Q: What is the target?

A: It is a two-component system CheB/CheR fusion protein from Duganella, or possibly one domain of it. The binder is a nanobody.

Q: Here is the target sequence: MASAKQVLVVDDNVDVVESLSALLQCHGYETAAAHNGYEACDWVKDAMPKAIIMDLGMPWMDGFGAVRAIRRMPGAQSLPIIALTGSADRDSVKKAVAAGFTQHFSKPLNFDHLNSYLASLS

Here is the starting nanobody, numbered sequentially along its chain: QVQLVESGGGVVQPGRSLRLSCAASGFTGKKYPMGWYRQAPGKQRELVASIYSKNDMTNYADSVKGRFTISRDNSKNTMYLQMNSLKPEDTAVYYCATRILDERRYYDYWGQGTQVTVSS

Backbone model:
């Protein structure tokens, strides 16, 4: 039976997904992976994660498209969805707040800040 | 090997419709996103619409929502873009594209492009 308590990591960069997942696992989180917005949406349809960490700049369906689609799913209105932004994406941060992300962090990621946020979720 | 060939472009007046086709070879039954990108002169290439073959989920650029419809016909191995209510701002070269992840490496496939010109 698949666990609905996983942190879903979404990024088209395979190395980022693997590195962040490993770091989260070292801090006690169960993780799942997706490599584009469609895979993320598909994952959430099967199970509701504890939180989603999602890159904004992805092909085919970017993070904005993905968060909008996820927020329309039953039970996902309050789901913590965290945006990861590029260093030059000030306008993307404004759009992320409007699109329904619950938190954002810039790249390169300060894991202590991310982990503090995740620990605050109950 | 995956090959993508676009057709259906042309010159039309504003408000008219065109239907673009993307014929794929070597791309049957796979569970990867596909889509249409466009590039106007002097502008960056932008996503127009995409479709995910696993569940037919679609995504559209805000500028084309309600006017364009992406679809596919697996029996003909063909993806379509129905473009209604065309505007001069839609003038661009339209490309069909896909990206396949294989053993941690991405492979990008693009068609040659088809010109769409909307002018009065």
């Amino acid at each position: 039976m698949a666990s609905a308590k996983q942190v879903l990591v979404v990024d088209d960069n395979v190395d980022v997904v693997e590195s962040l997942s490993a770091l989260l696992q070292c801090h006690g989180y169960e993780t799942a992976a997706a490599h584009n917005g469609y895979e993320a949406c598909d994952w959430v349809k099967d199970a509701m994660p504890k939180a989603i960490i999602m890159d904004l700049g992805m092909p085919w369906m970017d993070g904005f498209g993905a968060v909008r689609a996820i927020r329309r799913m039953p039970g996902a209105q309050s789901l913590p969805i965290i945006a990861l932004t590029g260093s030059a994406d000030r306008d993307s941060v404004k759009k992320a707040v409007a699109a329904g992300f619950t938190q954002h962090f810039s790249k390169p990621l300060n894991f202590d800040h991310l982990n503090s946020y995740l620990a605050s979720l109950s | 090997q995956v090959q993508l060939v676009e057709s259906g472009g042309g010159v039309v007046q504003p408000g008219r419709s065109l239907r673009l086709s993307c014929a794929a070879s070597g791309f049957t039954g796979k569970k990867y996103p596909m889509g249409w990108y466009r590039q106007a002169p002097g502008k960056q290439r932008e996503l127009v619409a995409s479709i995910y073959s696993k569940n037919d989920m679609t995504n559209y650029a805000d500028s084309v929502k309600g006017r364009f419809t992406i679809s596919r016909d697996n029996s003909k191995n063909t993806m379509y873009l129905q473009m209604n209510s065309l505007k001069p701002e839609d003038t661009a070269v339209y490309y069909c594209a896909t990206r396949i992840l294989d053993e941690r490496r991405y492979y990008d496939y693009w068609g040659q492009g088809t010109q769409v010109t909307v002018s009065s």

Where is the site?

A: It spans the target's helical residues Y38, E39, C41, D42, K45, G65, R68 and A69, and its loop residues H35, N36, P59, W60 and M61. All structures and binding outcomes here are computer predictions, not measurements. Each step is compared with the reference, the best design so far.

Q: What happens with N59S and T98V in the binder?

A: N59, in CDR2, makes backbone-mediated hydrogen bonds with target Y38 and W60 and rests against M61. T98, in CDR3, only grazes target W60. Predicted binding is far weaker, so the starting design stays the reference. No reliable pose emerges. Serine may be too short to reach the W60 backbone, but the two replacements cannot be judged separately.

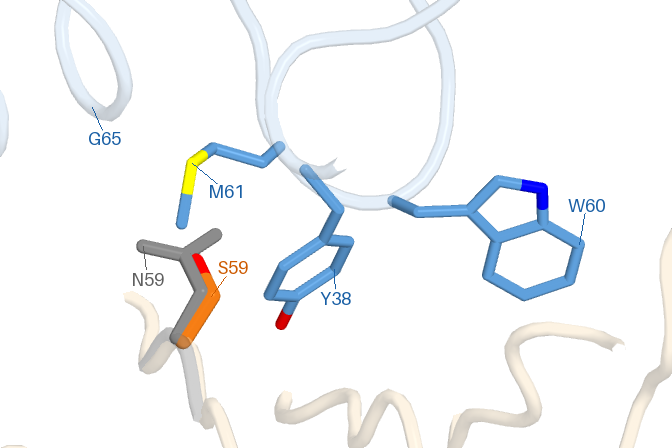
N59S overlaid on the reference pose, with the old side chain gray, the new one orange, and target Y38, W60, M61 and G65 blue. Dashes in these pictures mark polar contacts in a single prediction; only those that persist from model to model count as bonds in the text.

Q: And K31N with P33I, in CDR1?

A: K31 has no lasting target contact, while P33 lies against target Y38 and W60. The pair ranks higher and becomes the reference. I33 keeps both contacts and adds target N36, and binder Y37 gains a hydrogen bond to the W60 backbone, although CDR3 loses contacts with target D12, V14 and D15. Since N31 finds no steady partner, isoleucine's greater reach is the likelier cause, though it is not isolated.

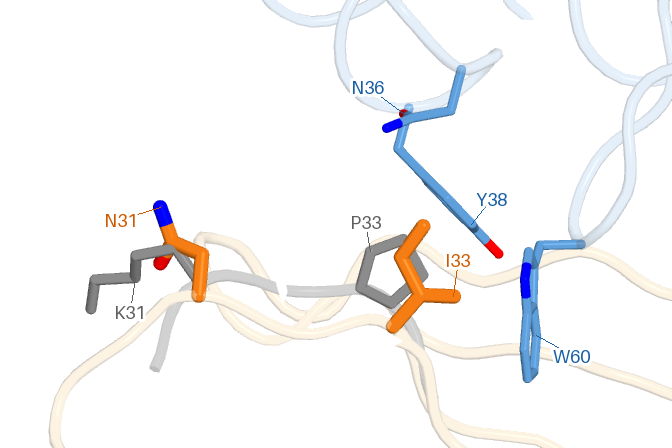
P33I and K31N, with target N36, Y38 and W60.

Q: What does L101K do?

A: L101, in CDR3, brushes target N36 and E39. Predicted binding is essentially unchanged, so leucine stays. The lysine only skims E39, apparently forming no useful charge pair. Binder Y106 picks up target H35 and E39 without evident benefit.

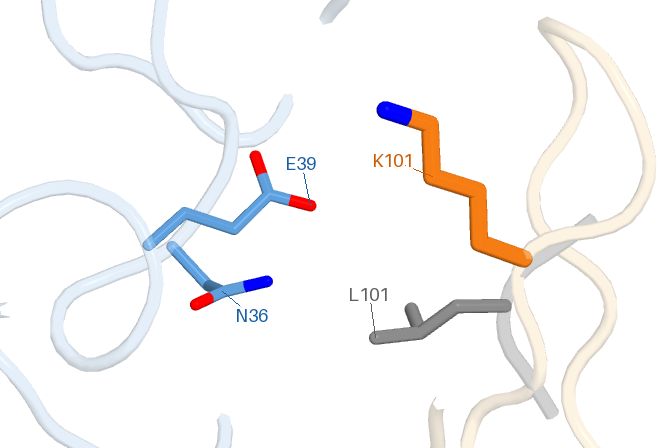
L101K, with target N36 and E39.

Q: How about G29S?

A: This CDR1 glycine has no persistent contact with the target. The variant ranks about level and is not kept. Serine finds no partner either, which probably explains the indifference, although binder K54 loses its packing against target D42.

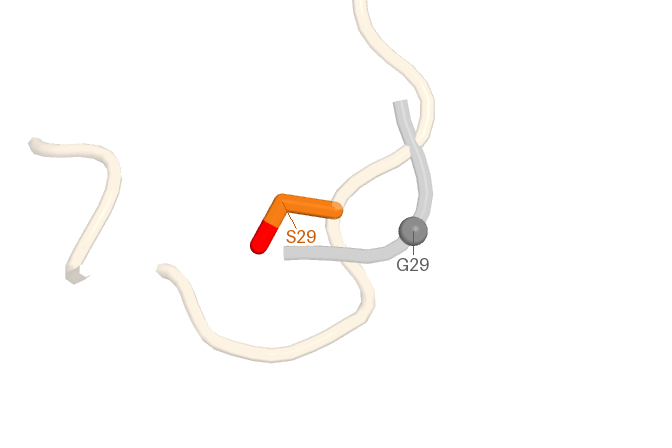
G29S, with no target residue close enough to draw.

Q: And D56G?

A: D56, in CDR2, makes no steady target contact. Predicted binding hardly moves, and the reference stands. Glycine also stays out of the interface, suggesting that this negative charge matters little to the target.

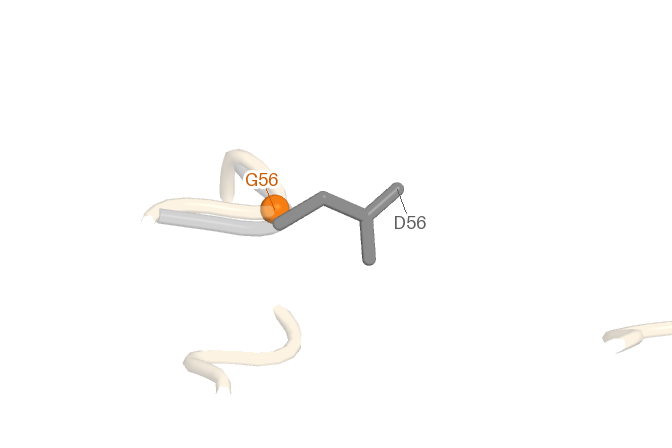
D56G, with no target residue within drawing range.

Q: What comes of S50V?

A: S50, in CDR2, nestles against target Y38 and W60, hydrogen bonding to Y38 and to the W60 backbone. Valine is predicted to impair binding severely and is dropped. The binder has no dependable placement, plausibly because a branched, nonpolar group replaces a bonding hydroxyl in a tight space.

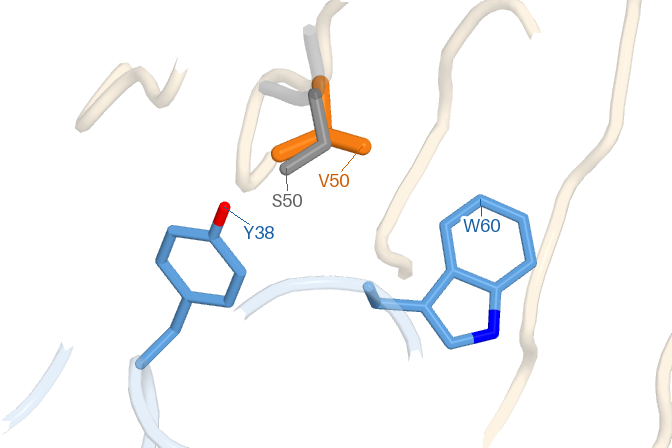
S50V, with target Y38 and W60.

Q: What about M34L?

A: M34, in CDR1, has only glancing contact with target W60. The ranking is about the same, so methionine remains. Leucine touches W60 just as lightly, and either hydrophobic side chain seems to serve.

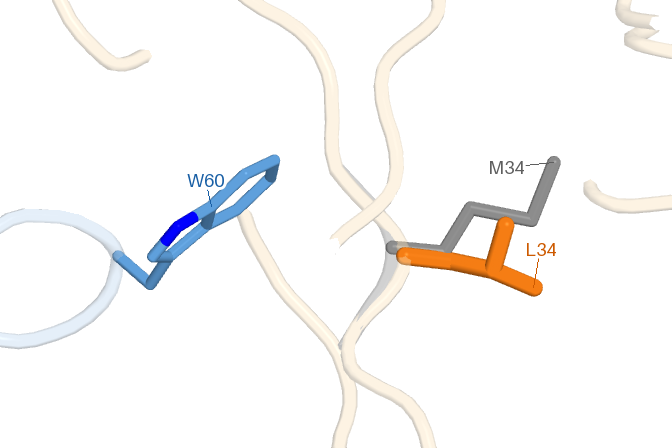
M34L, with target W60.

Q: How do R99M and R104F fare together?

A: In CDR3, R99 leans on target W60, and R104 forms a salt bridge with target E18. Predicted binding is greatly reduced, and neither is kept. With no trustworthy pose, the cause is unclear. Losing the salt bridge could matter, as could trading two positive charges for nonpolar groups near an acidic surface.

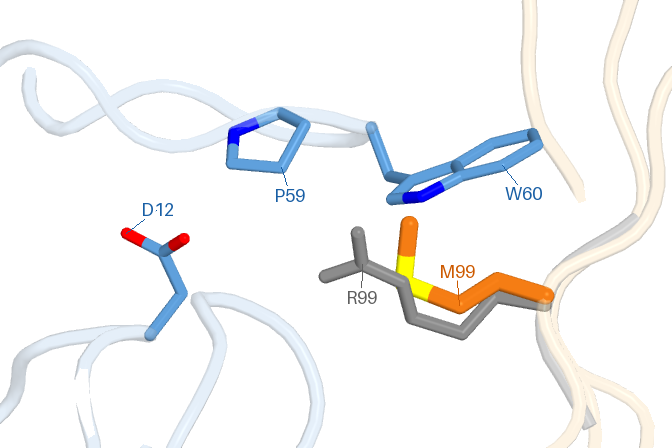
R99M overlaid on the reference pose, with target D12, P59 and W60.

Q: And S50M?

A: This replaces the serine that hydrogen bonds with target Y38 and W60. The design ranks far lower and is set aside. It yields no convincing pose. Flexible methionine does as poorly as branched valine, which suggests a need for small size, a hydroxyl, or both.

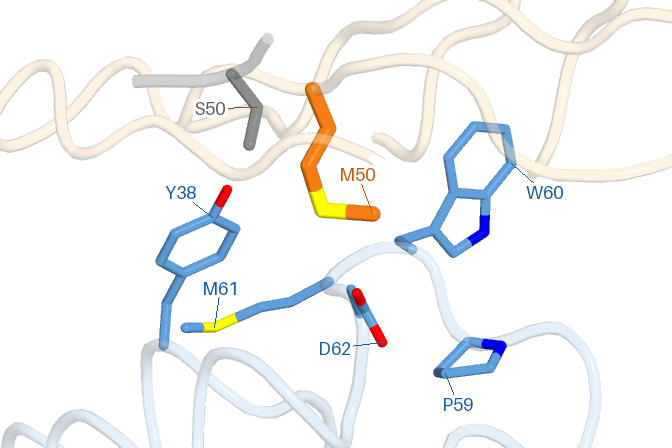
S50M, with target Y38, P59, W60, M61 and D62.

Q: What happens with I33M and A97W?

A: I33 contacts target N36, Y38 and W60, and A97, in CDR3, also sits against W60. Predicted binding is much weaker, so the reference holds. The pose is uncertain. Tryptophan in place of alanine may crowd target W60, but methionine at binder position 33 could share the responsibility.

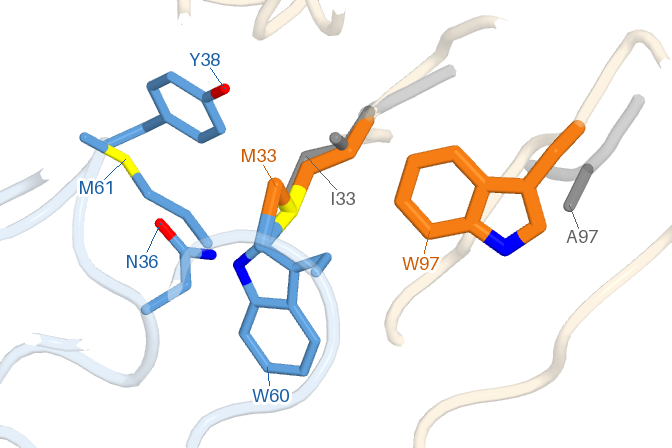
I33M and A97W, with target N36, Y38, W60 and M61.

Q: What does N59M do?

A: N59 hydrogen bonds with target Y38 and W60 and touches M61. The variant ranks lower, and asparagine stays. Methionine keeps the backbone bond with Y38 and lies against target M61 and G65, while binder M57 also reaches M61. The bond to the W60 backbone disappears, however. Extra packing apparently cannot replace that polar contact, a reading that also fits the step containing N59S.

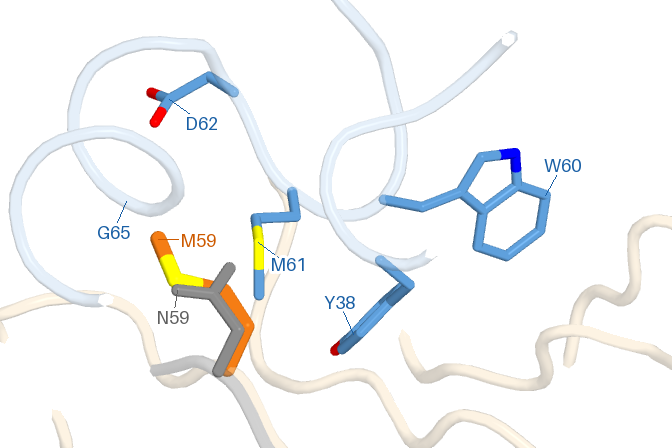
N59M, with target Y38, W60, M61, D62 and G65.

Q: How about I33V?

A: I33 spans target N36, Y38 and W60. Shortening it is predicted to impair binding sharply, so isoleucine is retained. Valine, like the original proline, meets Y38 and W60 but misses N36. New contacts from binder N55 to target D42 and binder Y106 to target H35 do not compensate. Isoleucine's extra carbon probably fills this space better.

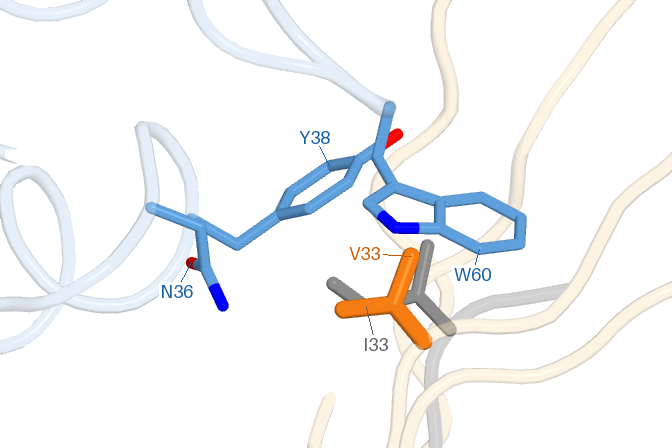
I33V, with target N36, Y38 and W60.

Q: And Y52R?

A: Y52, in CDR2, rests against target Y38. Predicted binding is far weaker, and the replacement is discarded. Arginine still touches Y38 and adds a salt bridge to target D42, while binder M57 and Y106 gain contacts. But binder I33 loses target N36, binder K54 loses its packing with D42, and binder N59 loses its backbone bond with Y38. The aromatic ring may seat the surrounding interface in a way a charge pair cannot.

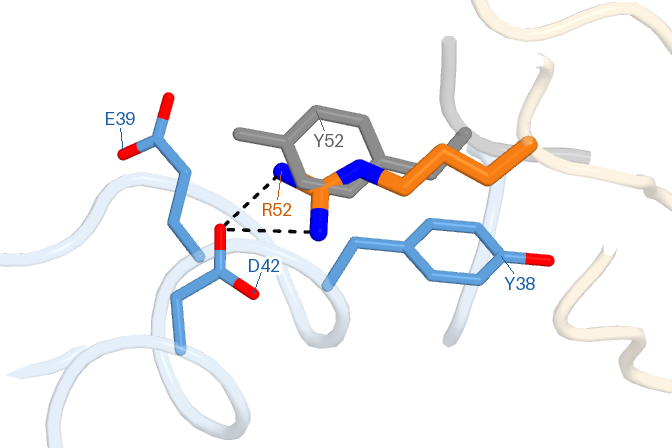
Y52R, with target Y38, E39 and D42.

Q: What about K54R with R99N?

A: K54, in CDR2, lies against target D42 and forms a salt bridge with it, while R99 contacts target W60. Predicted binding is about unchanged, so the pair is not adopted. R54 keeps the bridge and N99 keeps the W60 contact. Binder Y52 and N55 gain hydrogen bonds to D42, and binder Y106 reaches target H35. Both replacements may be neutral, or their effects may cancel.

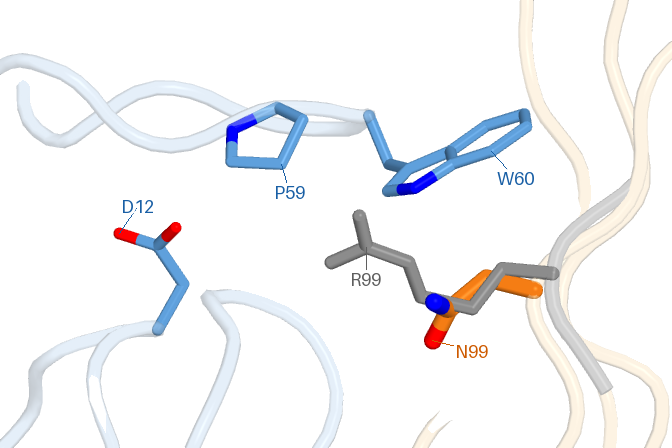
R99N, with target D12, P59 and W60.

Q: What does R99S do by itself?

A: The arginine's contact is again target W60. With serine, predicted binding is stronger, and this design becomes the reference. S99 still meets W60, while binder Y106 now hydrogen bonds to target N36 and E39 and presses against E39. A small polar residue may let CDR3 settle closer. The E39 contacts alone are unlikely to explain it, since they also appear with L101K.

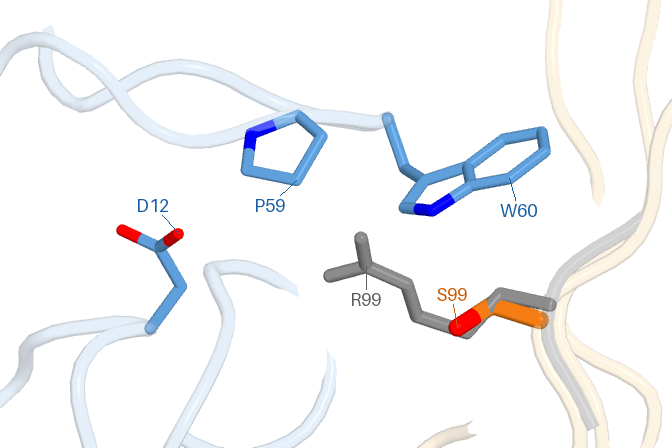
R99S, with target D12, P59 and W60.

Q: And Y106W?

A: Y106, in CDR3, hydrogen bonds to target N36 and E39 and lies along E39. The variant ranks about equally, so tyrosine stays. Tryptophan keeps the E39 contacts, but both it and binder I33 lose N36. Binder Y52 gains a hydrogen bond and packing with target D42, which may offset those losses.

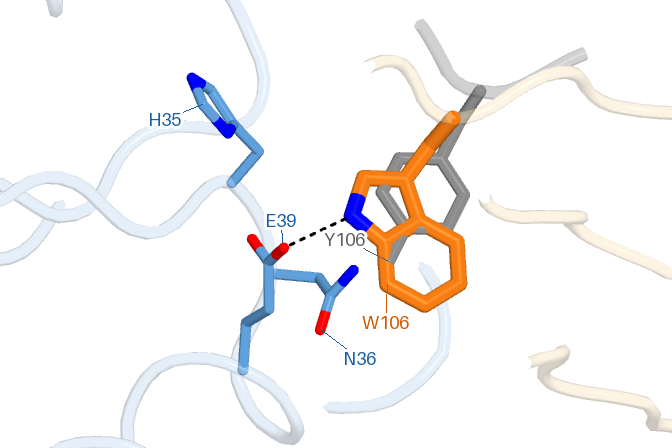
Y106W, with target H35, N36 and E39.

Q: Which design is best overall?

A: The one carrying K31N, P33I and R99S. It ranks far higher than the start, and its interface is predicted with confidence.

Its sequence is: QVQLVESGGGVVQPGRSLRLSCAASGFTGKNYIMGWYRQAPGKQRELVASIYSKNDMTNYADSVKGRFTISRDNSKNTMYLQMNSLKPEDTAVYYCATSILDERRYYDYWGQGTQVTVSS

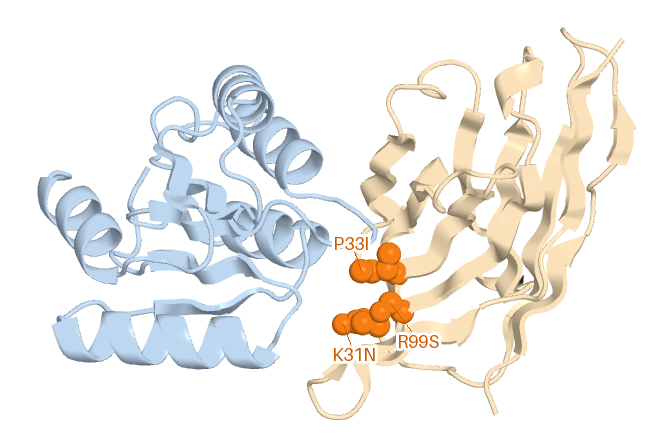
The final complex, with the target pale blue, the binder pale orange, and side chains that differ from the start as orange spheres.

Q: What does this target want from a binder?

A: The predictions favor a close fit around target Y38 and W60, secured by hydrogen bonds to the W60 backbone. On the binder, that means isoleucine's hydrophobic reach at 33, a small hydroxyl side chain at 50, an aromatic ring at 52 and asparagine's amide at 59. Small, polar serine is preferred to arginine at 99. Framework Y37 and L47 also flank target W60, though neither is varied.

The edges appear more tolerant. Lysine or arginine at binder position 54 pairs with target D42, and tyrosine or tryptophan at 106 engages target E39. The replacements at binder positions 29, 34, 56 and 101 make little difference.

The predictions disfavor larger nonpolar residues at binder position 50, valine at 33, arginine at 52 and methionine at 59. Bulk at 97 and nonpolar replacements at 99 and 104 also look risky, though that evidence comes only from paired replacements. Extra contacts bring no predicted gain when they cost the fit around target Y38 and W60.